# Tuning a nanobody against the UPF0102 protein CSA52_01955

The target is CSA52_01955, a UPF0102 family protein from Pseudomonadota; the sequence used here may be a single domain of it. The site combines one face of an N-terminal helix with a stretch of loop and strand near the C-terminus. The binder is a nanobody of 123 residues, numbered sequentially along the chain rather than by an antibody scheme.

Target sequence: MRRKGQEAEGIAESFLIEAGLSPIKRNYYCKCGEIDLIMSDKESLVFVEVRFRNNTDHGTPLESITSSKQRKIIRAAKNYLTRYHLWDRQCRIDAIGIDKKKDGSLHFDWQKNAICE

Starting nanobody: QVQLQESGGGLVQAGGSLRLSCAASERLSNIFIMGWFRQAPGREREFLAQILIGSGYTYYAESVKDRTTISRDNAKNTVYLEMNNLNADDTGIYFCAAVRRGDSINLRPFAYWGQGTQVTVSS

Predicted structure:
């Protein structure tokens, strides 16, 4: 559901801003894939995959992302770097899980450099 | 160690409002997230609201979001909960809780808890 996905991305963005990152772009699309959030961490570009999870999910955010999805994210990140001439920038791909616990509170599981080539 | 002290509880008439305060022993800039919870007798503790201290981003439990406000005052090291249109089901002990900056947020979201303040809603 696009509306549910937009809410999760907004929550993740707010958490990442609180953690010191600066927003660049939401929902970058290309033929080869998509990126939920693009942020900056000082000099580094940070591409973020957002996963909204219920309290029955197990494992890390990365473990919930298939190898095929990881490749699409990598391709989309490369497409962004090419399109905007940013190949010389440091970058990384993070995953962030947002867990809604039984009591209704939100918990965050942020894995830096979760997806690598 | 963050110490939290709730105040502002007491007896409230149905249809009225509550305003609770949670004073922290440290500057709010040392706190990442503050939350409010409540517990009625014989029931499990229930989440009400949370706030990311730096950004001010707020998140509310669905059951109370249309009548509840969480806010903070950094100068006073205090976080507030306002709830309007109270009814008997709102009776319980209200707790504030915190996640301190620098703690492992991924493992234990709320490690510090106040003693709680009783709110009783009369009809």

All structures and binding effects here are model predictions, not experimental findings. At each step, a script applied mutations to the best design so far, the incumbent, and the result was compared with it.

## Step 1: P109G

The binder's P109, in CDR3, rested against the target's H107. With glycine there, the design was more likely to bind, by the model, and became the incumbent.

G109 only grazed H107. The binder's Q50 also lost a hydrogen bond to the target's L106 backbone, and its I105 left the target's F15. These losses do not explain the gain, but removing proline's ring may have let the loop settle more comfortably.

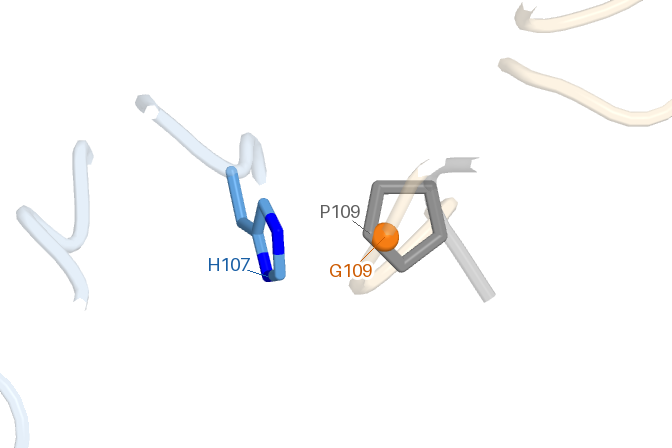
P109G beside the target's H107, with the old side chain in gray, the new one in orange and target residues in blue. Throughout, dashed lines are the polar contacts of just the one model drawn; the discussion ignores those that don't recur across predictions.

## Step 2: G109A

This step added a methyl group to G109, which had little contact with the target's H107. The predicted effect was strongly negative, and glycine stayed.

The model could no longer place the nanobody with confidence. The position may favor a backbone shape that glycine reaches easily, though size alone cannot be the reason, since the larger proline had been tolerated.

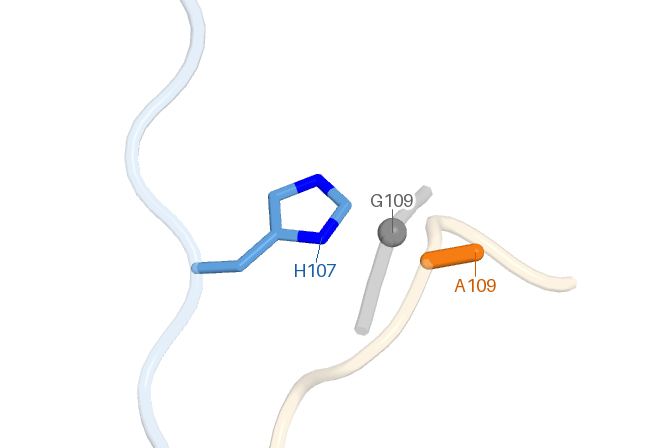
G109A with the target's H107.

## Step 3: F110S

The binder's F110 just brushed the target's S105. The serine variant was expected to be a much weaker binder and was dropped.

No reliable complex emerged. So faint a contact hardly accounts for that; perhaps the phenyl ring supported CDR3 from within the nanobody.

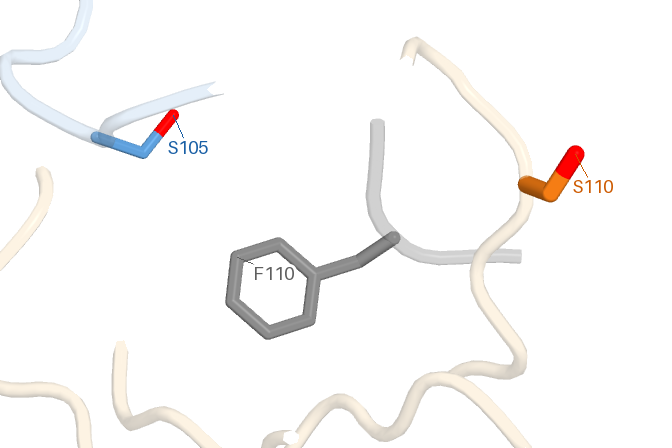
F110S laid onto the earlier design's pose, with the target's S105.

## Step 4: Y59I

In CDR2, Y59 lay against the target's I11 on the helix and L106 on the strand. Isoleucine made the design far less likely to bind, by the model, so tyrosine remained.

The binding mode became uncertain. Isoleucine is hydrophobic but shorter and branched, and it probably could not span the two surfaces as a flat ring did.

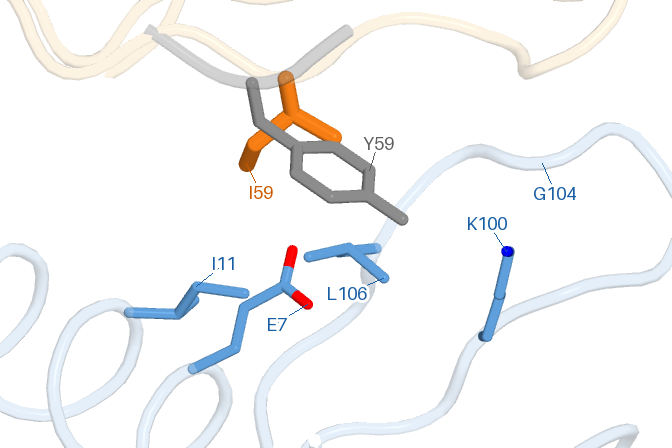
Y59I with the target's E7, I11, K100, G104 and L106.

## Step 5: L52F

L52, also in CDR2, touched the target's S14 and E18. Phenylalanine had a large positive predicted effect and was carried forward.

F52 kept both contacts and added the target's F15 and F108, reaching from helix to strand. Joining those aromatic rings plausibly helped in this version of the interface. The gain came even though the binder's F47 lost side-chain contact with the target's D103, and its S55 lost a hydrogen bond to E18.

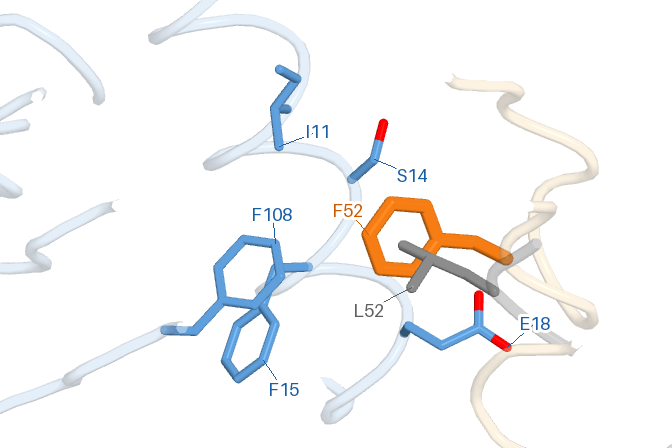
L52F with the target's I11, S14, F15, E18 and F108.

## Step 6: F52E

Next, F52, nestled among the target's S14, F15, E18 and F108, became glutamate. A much weaker binder was expected, and the incumbent stood.

The model found no dependable placement. The mutation likely pushed a negative charge into a largely hydrophobic patch, right beside the acidic E18.

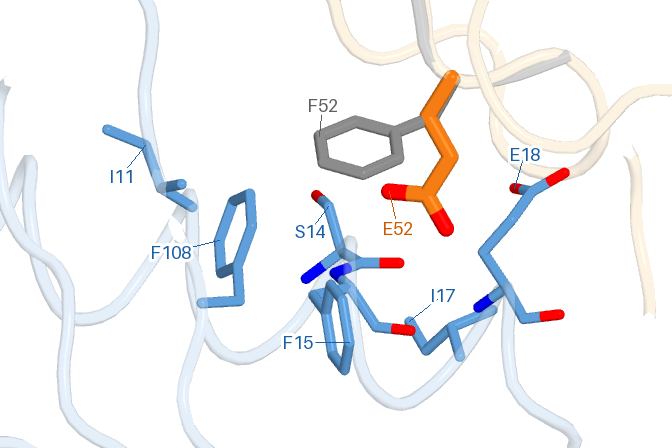
F52E overlaid on the earlier design's pose, with the target's I11, S14, F15, I17, E18 and F108.

## Step 7: S55N

The binder's S55 held the target's E18 through a backbone hydrogen bond. The asparagine variant was expected to be a stronger binder and took over as incumbent.

N55 kept that bond, added side-chain hydrogen bonds to E18 and the backbone of the target's S14, and touched I17. Its longer, neutral amide seems well suited to bridging these points on the helix. Meanwhile, the binder's I53 lost a backbone bond to E18, and its L107 lost contact with the target's F15.

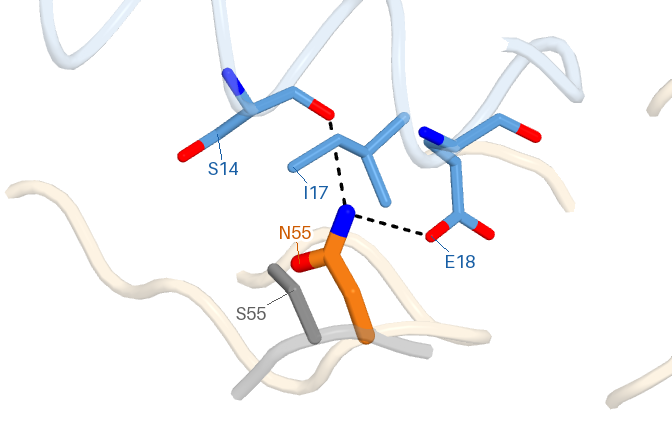
S55N with the target's S14, I17 and E18.

## Step 8: Q50S

By now the binder's Q50 only skimmed the target's F108. Shortening it to serine left predicted binding about the same, and the mutation was not kept.

S50 had no lasting contact with the target. The binder's I105 and L107 picked up the target's W110 and F108, while its N55 and R101 eased away from I17 and E18. Glutamine had apparently been contributing little.

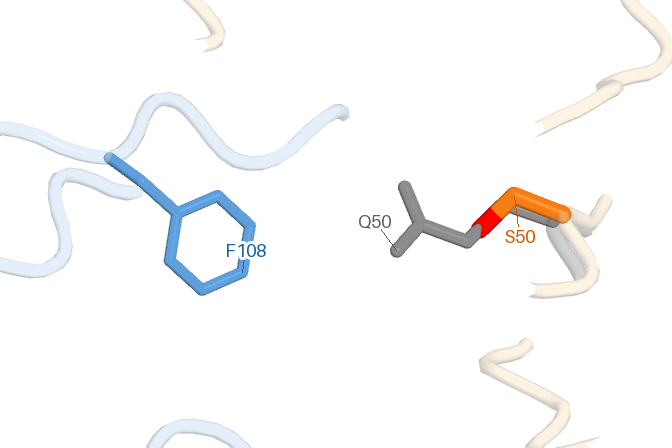
Q50S with the target's F108.

## Step 9: G54R

G54 in CDR2 used its backbone to hydrogen-bond with the target's E18. With arginine, the predicted effect was neutral, so glycine stayed.

R54 preserved the bond and leaned on E18, and the binder's I53 regained its own backbone bond to that residue. No new salt bridge appeared despite the opposite charges. The backbone seems to do the useful work here.

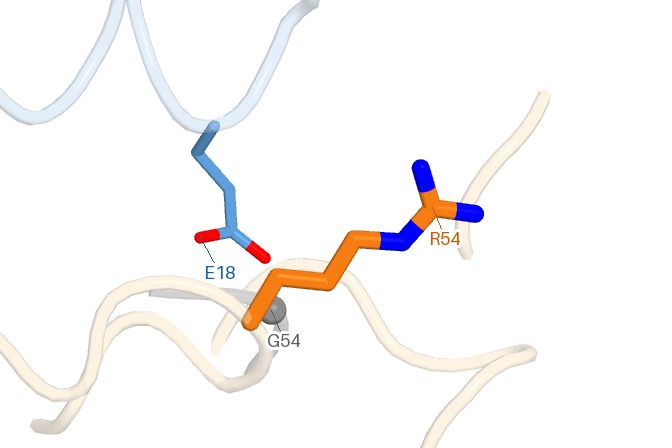
G54R with the target's E18.

## Step 10: Q50M/L107V

Two binder residues changed together: Q50, at the fringe of the target's F108, and L107 in CDR3, whose backbone bonded to the target's H107. The pair was more likely to bind, by the model, and both mutations entered the incumbent.

M50 settled against F108. V107 touched the target's F15 and F108 and formed a backbone-to-backbone hydrogen bond with F108. The binder's I105 also reached the target's W110, and its R108 made a salt bridge with the target's D109. Methionine suits an aromatic surface and valine favors extended backbones, so either could have helped; neither was tested alone.

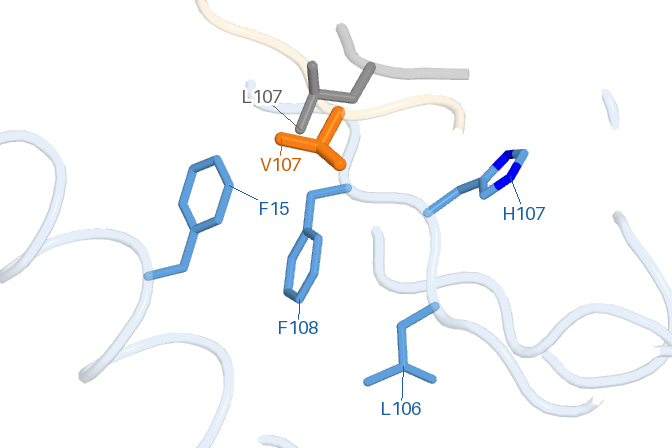
L107V with the target's F15, L106, H107 and F108.

## Step 11: F52L

This step restored the original leucine in place of F52, which still contacted the target's S14, F15, E18 and F108. The design was about as likely to bind, by the model, and F52 was retained.

L52 touched only S14 and E18. The binder's Y57 also lost the target's G10, and its R101 sat less closely against E18. The contrast with step 5 suggests that context matters: with M50 and V107 now covering the target's phenylalanines, the ring may have become less necessary.

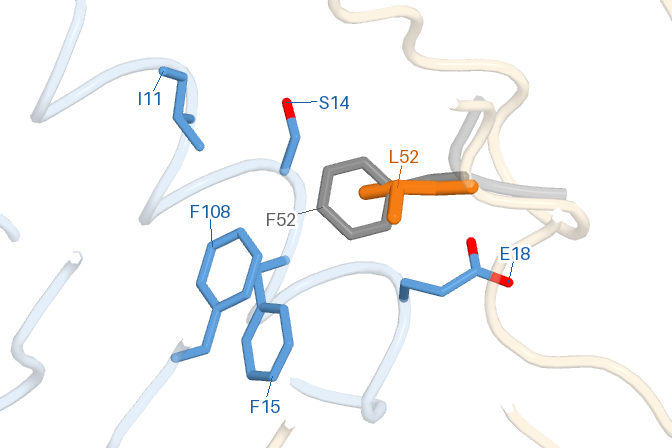
F52L with the target's I11, S14, F15, E18 and F108.

## Step 12: R108H

The binder's R108 lay along the target's H107 and formed a salt bridge with D109. Histidine brought no clear change in predicted binding and was not adopted.

H108 touched both residues and hydrogen-bonded to D109. That polar contact apparently made up for the lost ion pair.

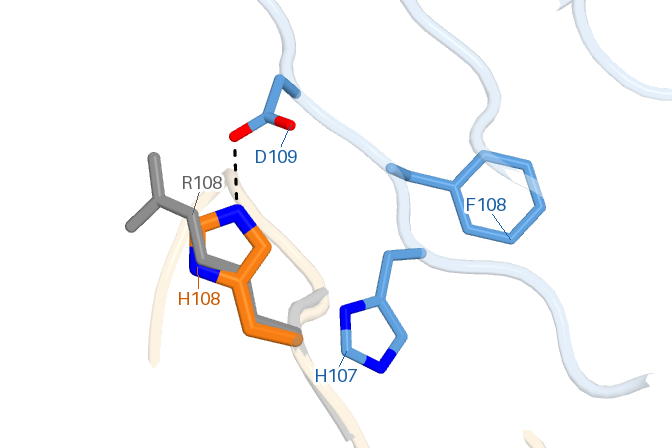
R108H with the target's H107, F108 and D109.

## Step 13: Y57F

Y57 in CDR2 covered the target's G10, I11 and S14. Phenylalanine was expected to bind about equally well, leaving the incumbent in place.

F57 kept all three contacts, although the binder's R101 loosened against the target's E18. The tyrosine hydroxyl appeared dispensable.

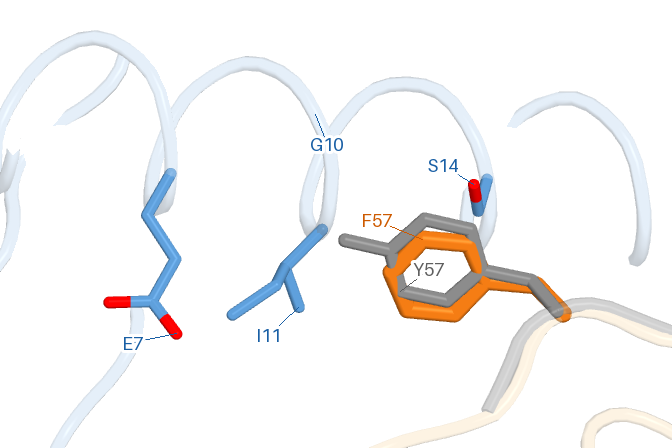
Y57F with the target's E7, G10, I11 and S14.

## Step 14: Y57Q

The same Y57, lying over the target's G10, I11 and S14, then became glutamine. The predicted effect was negligible, and tyrosine stayed.

Q57 touched only S14, and the binder's F52 lost the target's F108. Even the ring at position 57 thus seemed to add little, despite the surface it covered.

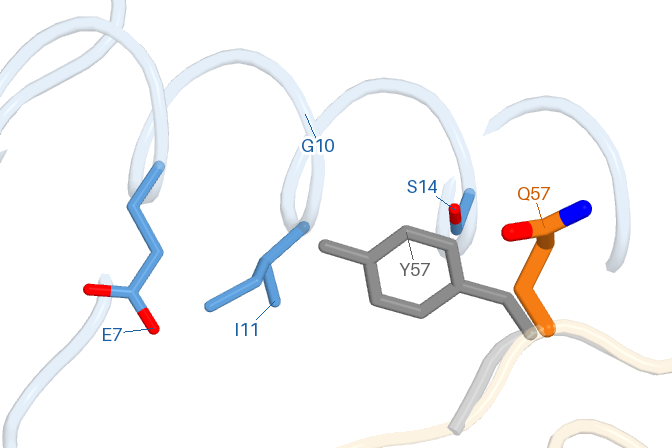
Y57Q with the target's E7, G10, I11 and S14.

## Step 15: Y57H/Y59F

Both tyrosines changed at once: Y57, over the target's G10, I11 and S14, and Y59, against I11 and L106. Predicted binding held level, and neither mutation was carried forward.

H57 touched and hydrogen-bonded to S14, F59 kept I11 and L106, and the binder's F52 again lost the target's F108. Set beside step 4, this suggests that position 59 relies on its ring more than its hydroxyl, although Y59F was not tried alone.

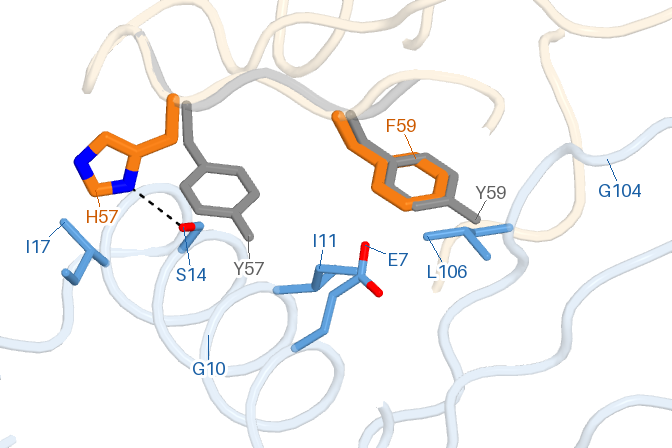
Y57H/Y59F with the target's E7, G10, I11, S14, I17, G104 and L106.

## Step 16: N55D

The binder's N55 hydrogen-bonded to the target's S14 backbone and, through both backbone and side chain, to E18. Aspartate made the design less likely to bind, by the model, and was discarded.

D55 bonded to S14 and kept its backbone link to E18, and the binder's I53 gained one too. But the side-chain bond to E18 gave way to two negative charges close together, and their repulsion probably caused the decline.

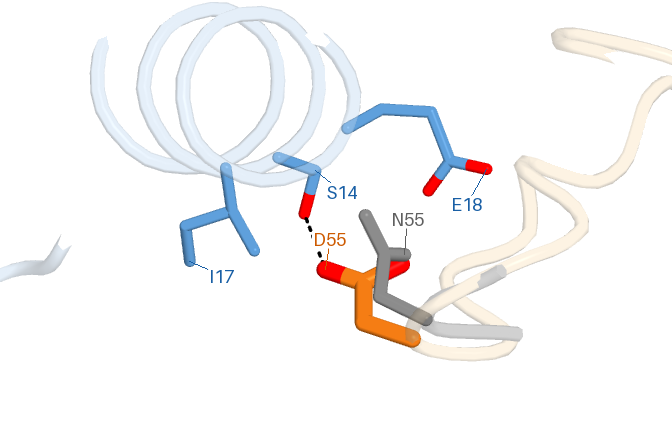
N55D with the target's S14, I17 and E18.

## Step 17: F52D

Aspartate replaced F52 at its seat against the target's S14, F15, E18 and F108. The predicted effect was sharply negative, so phenylalanine remained.

As with glutamate, the model could not settle on a bound arrangement. Since leucine was tolerated, the likely problem was an acid in a hydrophobic spot near E18, more than the missing ring.

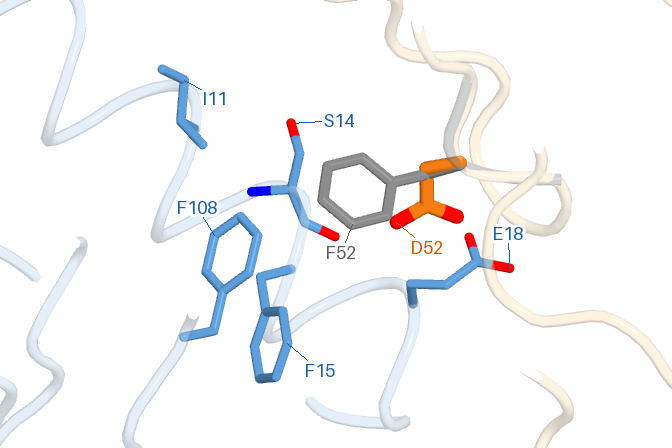
F52D superimposed on the earlier design's pose, with the target's I11, S14, F15, E18 and F108.

## The resulting design

The best design was the one from step 10, carrying Q50M/L52F/S55N/L107V/P109G. It was expected to be a much stronger binder than the starting nanobody, and its interface was predicted with confidence.

Final nanobody: QVQLQESGGGLVQAGGSLRLSCAASERLSNIFIMGWFRQAPGREREFLAMIFIGNGYTYYAESVKDRTTISRDNAKNTVYLEMNNLNADDTGIYFCAAVRRGDSINVRGFAYWGQGTQVTVSS

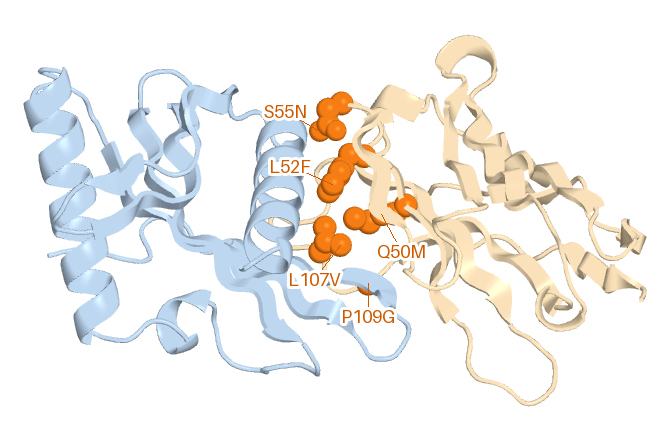
The final complex, with the target in pale blue, the binder in pale orange and the side chains that differ from the start as orange spheres.

## What this target wants

The predictions favor hydrophobic cover over the target's F15 and F108, supplied by the binder's F32, M50, F52 and V107. Position 52 did best overall with phenylalanine, though leucine matched it once the neighboring mutations were present. At position 59, they favor an aromatic ring spanning the target's I11 and L106.

The polar hub is the target's E18, held by the binder's G54 backbone, a neutral amide at 55 and a salt bridge from R101. Backbone bonds from the binder's F47, V107 and G109 to the target's D103, F108 and H107 secure the loop and strand. The model preferred glycine at binder position 109 and phenylalanine at 110, while positions 54, 57 and 108 accepted the substitutions tried without gaining from them.

Above all, the predictions argue against acidic side chains at binder positions 52 and 55, near E18. They also disfavor isoleucine at 59, alanine at 109 and serine at 110. The last two show that even a residue with little target contact can be costly to change.